How does a small binder grip a surface that is partly greasy and partly charged? The site on this target, a pentatricopeptide repeat-containing protein from Pentapetalae, is mostly helical, with hydrophobic side chains lying among acids, bases and amides. Covering the former must not leave the latter without partners.

Target: MVMKGLVPSVVTYNLLINGWCKNGDVDKAVTCLSRIVGEAREPNVITYTMLIGGLCNAGRIDDALMIWNNMAKIGCAPNRITFNTLVTGLCKCGRTAEAVVYLREMEEKGMKPEIPVYSAVMCALISKLNLPNAT

Starting nanobody: QVQLVESGGALVQPGGSLRLSCAASGFTVSVKSTRWYRQAPGKEREWVAGMLGEGSIISYEDSVKGRFTISRDDARNTVYLQMNSLKPEDTAVYYCNVVNGRDYWGQGTQVTVSS

Backbone model:
Amino acid sequence: MVMKGLVPSVVTYNLLINGWCKNGDVDKAVTCLSRIVGEAREPNVITYTMLIGGLCNAGRIDDALMIWNNMAKIGCAPNRITFNTLVTGLCKCGRTAEAVVYLREMEEKGMKPEIPVYSAVMCALISKLNLPNAT
Amino acid sequence: QVQLVESGGALVQPGGSLRLSCAASGFTVSVKSTRWYRQAPGKEREWVAGMLGEGSIISYEDSVKGRFTISRDDARNTVYLQMNSLKPEDTAVYYCNVVNGRDYWGQGTQVTVSS
């Protein structure tokens, strides 16, 4: 019996990545990215944004930043959702100074941050100021 | 049982080169997230370089880009960090890190760049 391979589209890989991220299986999601690249296809902004979000939610912020840097290397521009995802993730991991840098870059590129993103950064900054009655 | 053992740290002159090795046992490093961190005296541990998945995504901290190269030998189950054009600022304990469901860390290897 001869087995024939199917080469999934980037859209198909994005659906798999979304499913793996929602199940907390971020290593499988990263494998899908490796396969897109290994099959000489171009991951798109949706691919990267889902991976960044999944990695952030798993507490793997340095891996999320690697995905972000790869976007820049291949000329895939982050969009507003990509920035919101990274900034929120940085705040949740306690890396507020970095979150502020990316928030500023987002604004410099003409992308207005959404109110929940501003709130996340402001709440994280207030925690860093060690306010005595914060709850 | 999972173990990561770094080696190759040494005293070296500025401009010199070293290759750090991170030998893994108890699991396979291929397709795993593998990273190098370093900790200079009195500083927090900081990320230096990383390799995701099957090696298609590689990234470096800005200060080492162009000087350091991460690689992996799947047959030897070992991750490497080739460090060229070393500077006194690169002096630190270097740690290998692999994510396999959780973070696994080596004991570290000392790199000292001094005249």

Every structure and binding change here comes from computation, and none has been observed experimentally. Numbering runs sequentially along each chain, without an antibody scheme. Swaps are always in the binder, and each step is compared with the parent sequence, the best design so far.

## Step 1: Glycine in, glycine out

Problem: What does S33G/G53T, spanning CDR1 and CDR2, do?

Solution: The pair underperforms in silico and has no reliable pose. Glycine cannot keep S33's hydrogen bond to target D63, and threonine adds bulk near target V30. Either might be responsible.

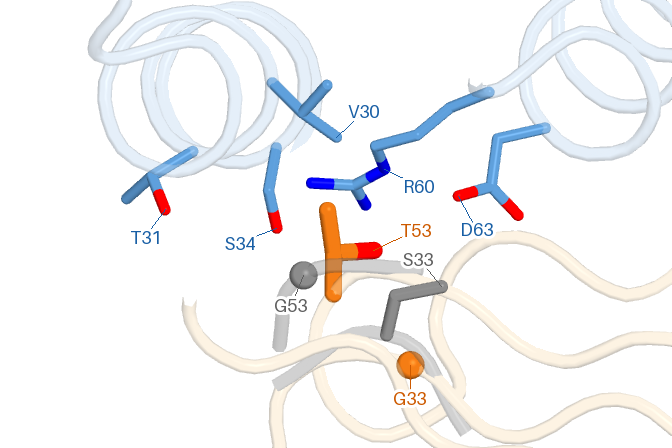
S33G/G53T near target V30 and D63, with old side chains gray, new ones orange and target residues blue. Throughout, dashed lines are the polar contacts of just the one model drawn; only those that persist from model to model count as bonds in the text.

## Step 2: Polar residues in CDR2

Problem: How does M51E/L52T fare?

Solution: Predicted affinity decreases sharply, and the pose becomes uncertain. M51 only grazes target M66, but L52 rests against target D63, M66 and I67. Shorter, more polar threonine may cover that patch poorly, though glutamate could contribute too.

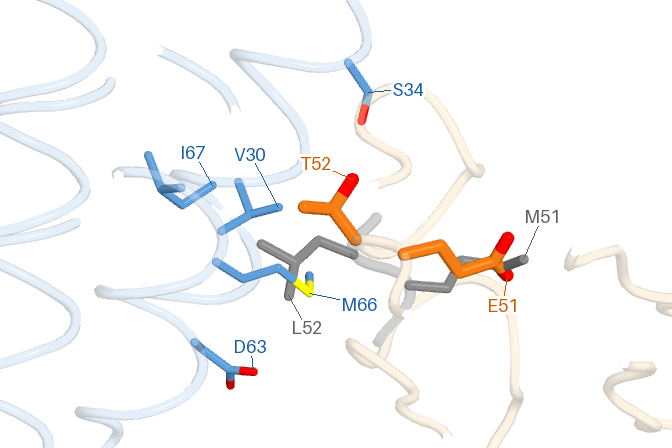
M51E/L52T near target D63, M66 and I67.

## Step 3: Trading polarity

Problem: What about S56V in CDR2 with V99E in CDR3?

Solution: The modelled interface improves, and S56V/V99E joins the parent sequence. V56 trades a hydrogen bond to target S34 for packing against target L33, S34 and V37. E99 keeps valine's contact with target R60 and adds a salt bridge. Both look complementary, so neither gets sole credit. Elsewhere, binder K32 pairs with target D27, while binder S33 lets go of target D63.

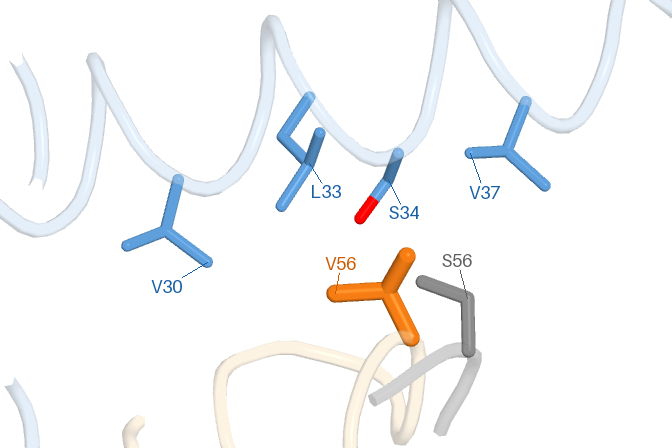
S56V beside target L33, S34 and V37.

## Step 4: Lysine and alanine

Problem: How does CDR2 respond to L52K/S59A?

Solution: These swaps are expected to hurt badly, and no convincing pose emerges. Both original residues touch target M66. Putting lysine's charge against that hydrophobic surface is a plausible cause, though alanine is not tested separately.

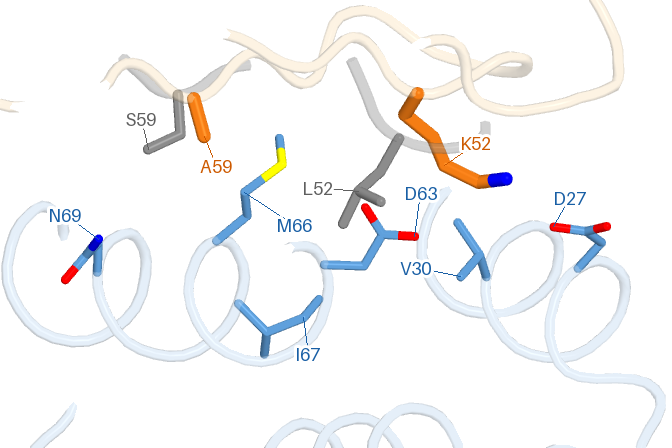
L52K/S59A laid onto the parent's pose, near target M66 and I67.

## Step 5: An isomer and an acid

Problem: What follows from I57L/I58E in CDR2?

Solution: The modelled interface deteriorates markedly. I57 touches target L33, M66, I67 and N70, whereas leucine keeps only I67 and N70, suggesting that shape matters. Position 58 remains marginal, and binder E99 loses its salt bridge to target R60.

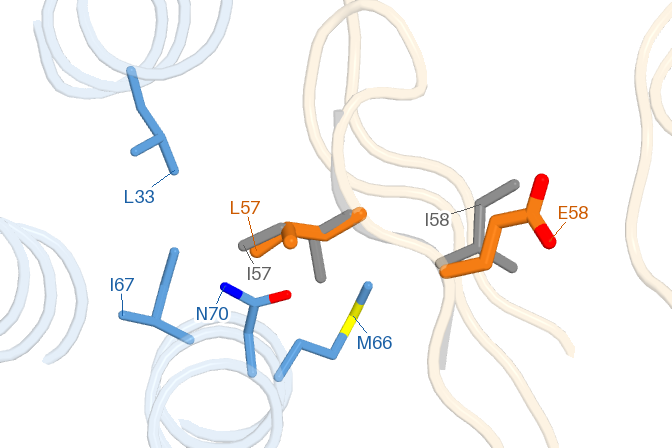
I57L/I58E with target L33, M66, I67 and N70.

## Step 6: Histidine in CDR2

Problem: Does E54H change anything?

Solution: It is predicted to be harmless but no better, so the parent stays. Glutamate hardly reaches target S34, while histidine packs against it and hydrogen-bonds to target T31. These extra contacts bring no evident benefit.

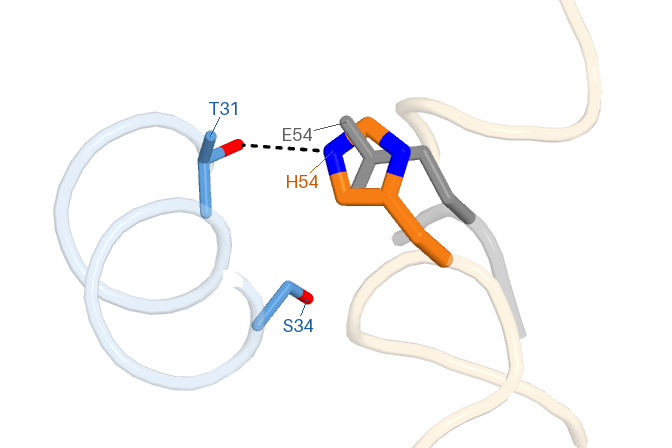
E54H beside target T31 and S34.

## Step 7: Two positive charges

Problem: What happens with S33R in CDR1 and E99K in CDR3?

Solution: S33R/E99K underperforms heavily in silico, with no trustworthy pose. In the parent, S33 hydrogen-bonds to target R60 and E99 forms a salt bridge with it. Two new cations would probably repel that arginine.

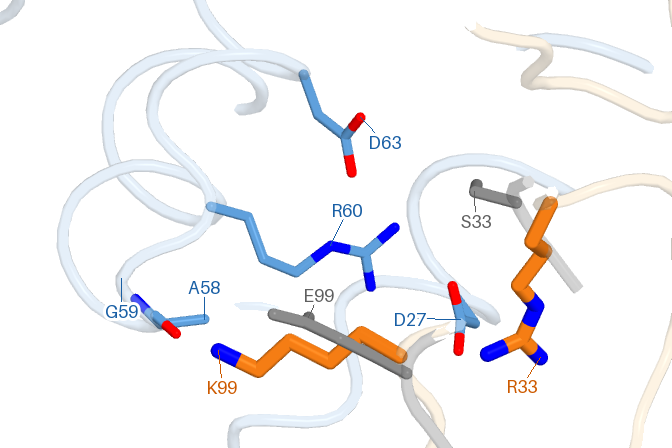
S33R/E99K laid onto the parent's pose, near target R60 and D63.

## Step 8: Larger side chains

Problem: What does L52R/S59Y do in CDR2?

Solution: It is predicted to be very harmful, leaving the binder's placement unresolved. Both swaps add bulk where the parent already meets target M66, and arginine adds charge, so crowding or charge burial could be involved.

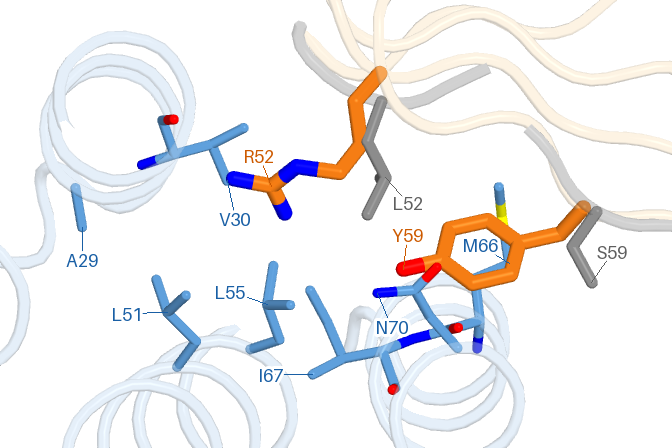
L52R/S59Y laid onto the parent's pose, near target M66, I67 and N70.

## Step 9: An aromatic ring

Problem: How does V56Y in CDR2 compare?

Solution: Predicted affinity decreases. Valine nestles against target L33, S34 and V37, but tyrosine only brushes S34, and binder K32 loses its salt bridge to target D27. The ring seems too large for this spot.

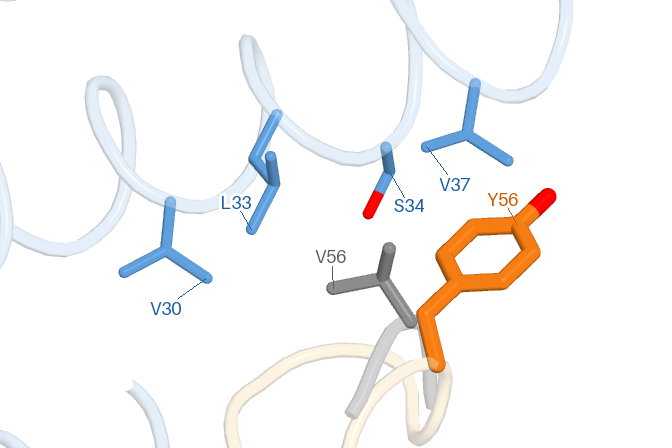
V56Y near target L33, S34 and V37.

## Step 10: One base for another

Problem: What is the effect of R35K in CDR1?

Solution: It outperforms the parent in silico and is carried forward. R35 forms a salt bridge with target D63 but sits close to positively charged target R60. Lysine keeps the bridge, avoids that neighbour and touches target M66, so reduced repulsion is a likely explanation. Binder S33 also switches from target R60 back to D63.

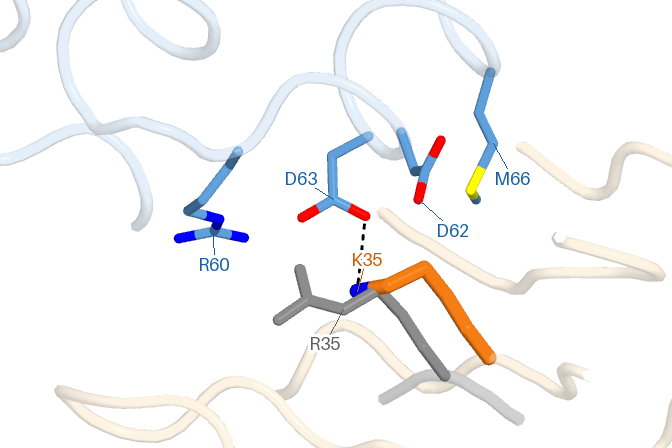
R35K among target R60, D63 and M66.

## Step 11: Two carboxylates

Problem: How does E54D/S59E in CDR2 fare?

Solution: Predicted affinity increases, and both swaps enter the parent sequence. D54 hydrogen-bonds to target S34, which glutamate scarcely reached. S59 touched target M66 and hydrogen-bonded to target N69. The longer E59 lies along target M66, N69 and N70, hydrogen-bonds to the N70 backbone and forms a salt bridge with target K73. The gain belongs to the pair.

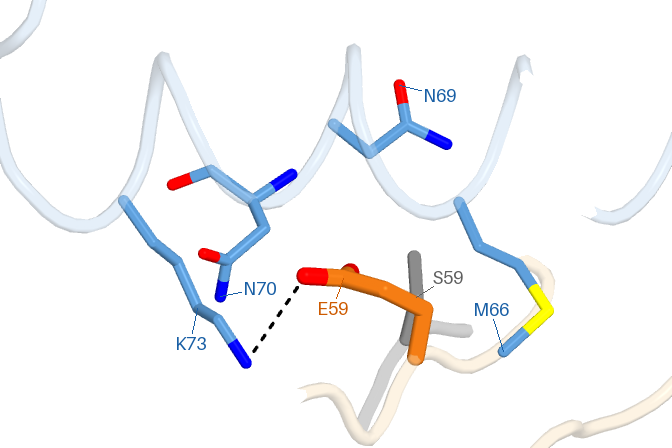
S59E with target M66, N69, N70 and K73.

## Step 12: Aspartate and methionine

Problem: What does S33D/D54M, across CDR1 and CDR2, do?

Solution: It is expected to hurt greatly, and the pose is unreliable. Aspartate puts a negative charge where S33 bonded to acidic target D63, inviting repulsion. Methionine gives up the group that bonded D54 to target S34.

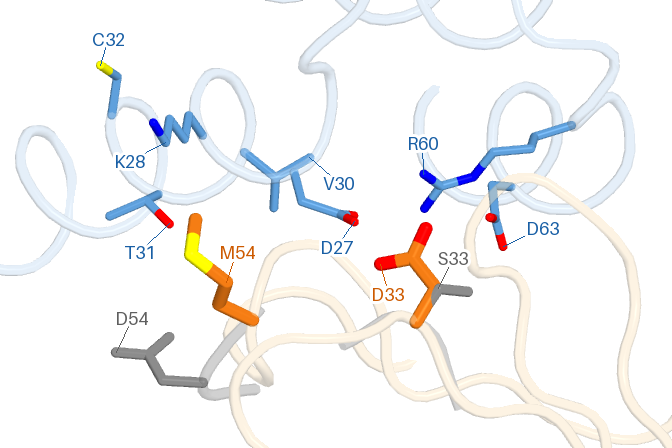
S33D/D54M laid onto the parent's pose, near target T31, R60 and D63.

## Step 13: Branched side chains

Problem: What about K35I in CDR1 with L52V in CDR2?

Solution: K35I/L52V underperforms severely in silico. The binder adopts a different pose, with I35 on target L125 and V52 on target V121 and M122. Losing the salt bridge to target D63 while shortening the side chain over target M66 and I67 may undermine the original site.

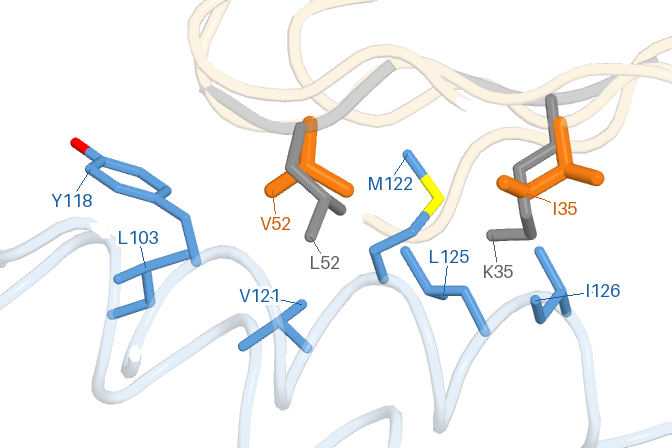
K35I/L52V near target V121, M122 and L125, with the parent laid onto the variant's pose.

## Step 14: Neighbouring charges

Problem: How does CDR2 respond to I58D/E59R?

Solution: Predicted affinity decreases steeply. D58 gains a salt bridge to target K73, but R59 loses glutamate's bridge to that lysine and its contacts with target N70. Binder D54 also loses its hydrogen bond to target S34.

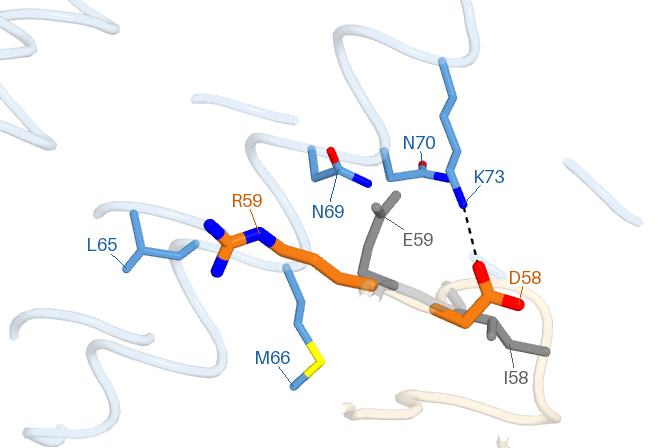
I58D/E59R with target M66, N69, N70 and K73.

## Step 15: Isoleucine in CDR2

Problem: What does D54I do?

Solution: It is predicted to be harmful. Isoleucine touches target S34 but cannot keep aspartate's hydrogen bond. Since glutamate and histidine were also tolerated here, the preference may be for polarity generally.

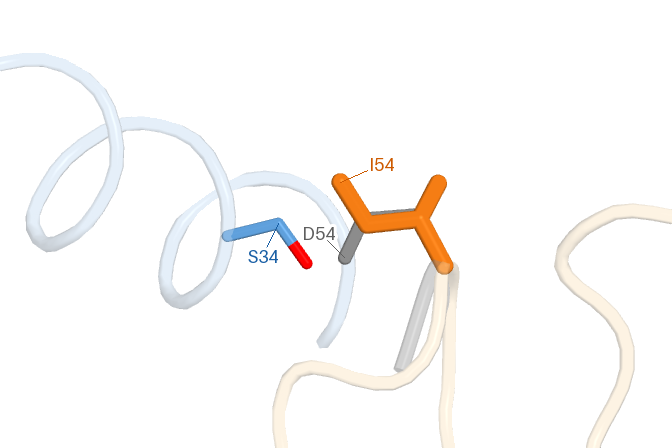
D54I beside target S34.

## Step 16: An amide in CDR2

Problem: How does I57N compare?

Solution: The modelled interface deteriorates dramatically. Asparagine hydrogen-bonds to target N70 but gives up isoleucine's packing on target L33, M66 and I67. One polar bond apparently cannot replace that hydrophobic cover.

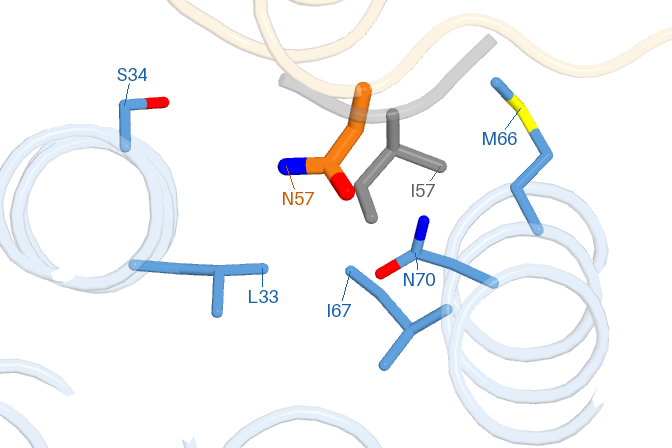
I57N among target L33, M66, I67 and N70.

## Step 17: Aspartate alone

Problem: What does I58D in CDR2 do by itself?

Solution: It underperforms in silico, though less than I58D/E59R, suggesting that E59R added harm. D58 keeps the backbone hydrogen bond to target K73 and adds a salt bridge, while binder D54 releases target S34. The contacts do not clearly explain the decline.

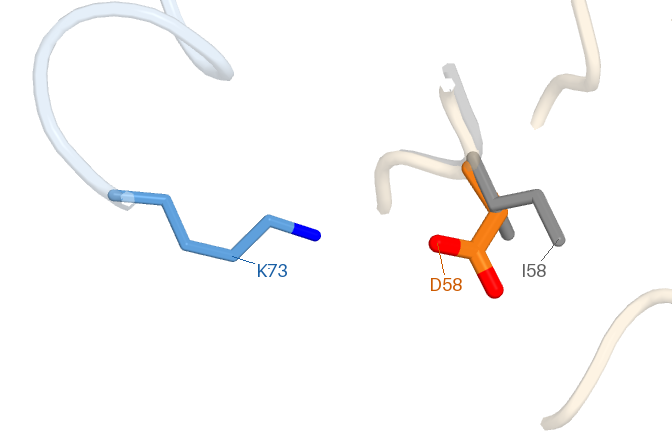
I58D beside target K73.

## The resulting design

The best design overall comes from step 11 and carries R35K/E54D/S56V/S59E/V99E. It far outperforms the starting nanobody in silico, and its predicted interface is confident.

Final sequence: QVQLVESGGALVQPGGSLRLSCAASGFTVSVKSTKWYRQAPGKEREWVAGMLGDGVIIEYEDSVKGRFTISRDDARNTVYLQMNSLKPEDTAVYYCNVENGRDYWGQGTQVTVSS

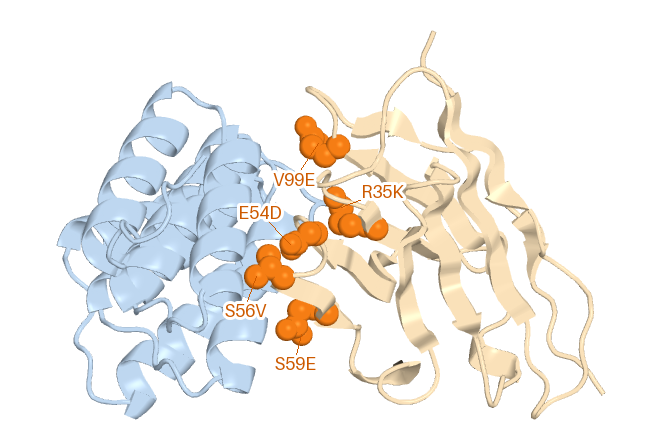
The final complex, target pale blue and binder pale orange, with side chains that differ from the start as orange spheres.

## What this target wants

The predictions favor a hydrophobic centre built from CDR2: L52 and I57 over target M66 and I67, and compact V56 against target L33 and V37. Binder framework residues border it, with W47 on target M66 and Y37 hydrogen-bonding to target D62.

Around that centre, they favor matched polar partners: binder S33 and K35 for target D63, a polar residue at 54 for target S34, and E59 for target K73. Binder E99 rests against target R60, although their salt bridge is absent from the final model.

They disfavor a bulky ring at binder position 56, a polar side chain at 57, a hydrophobic one at 54 and an acid at 58. Keeping L52 and avoiding like charges near target R60, D63 and K73 also look prudent, though that evidence comes mostly from paired swaps.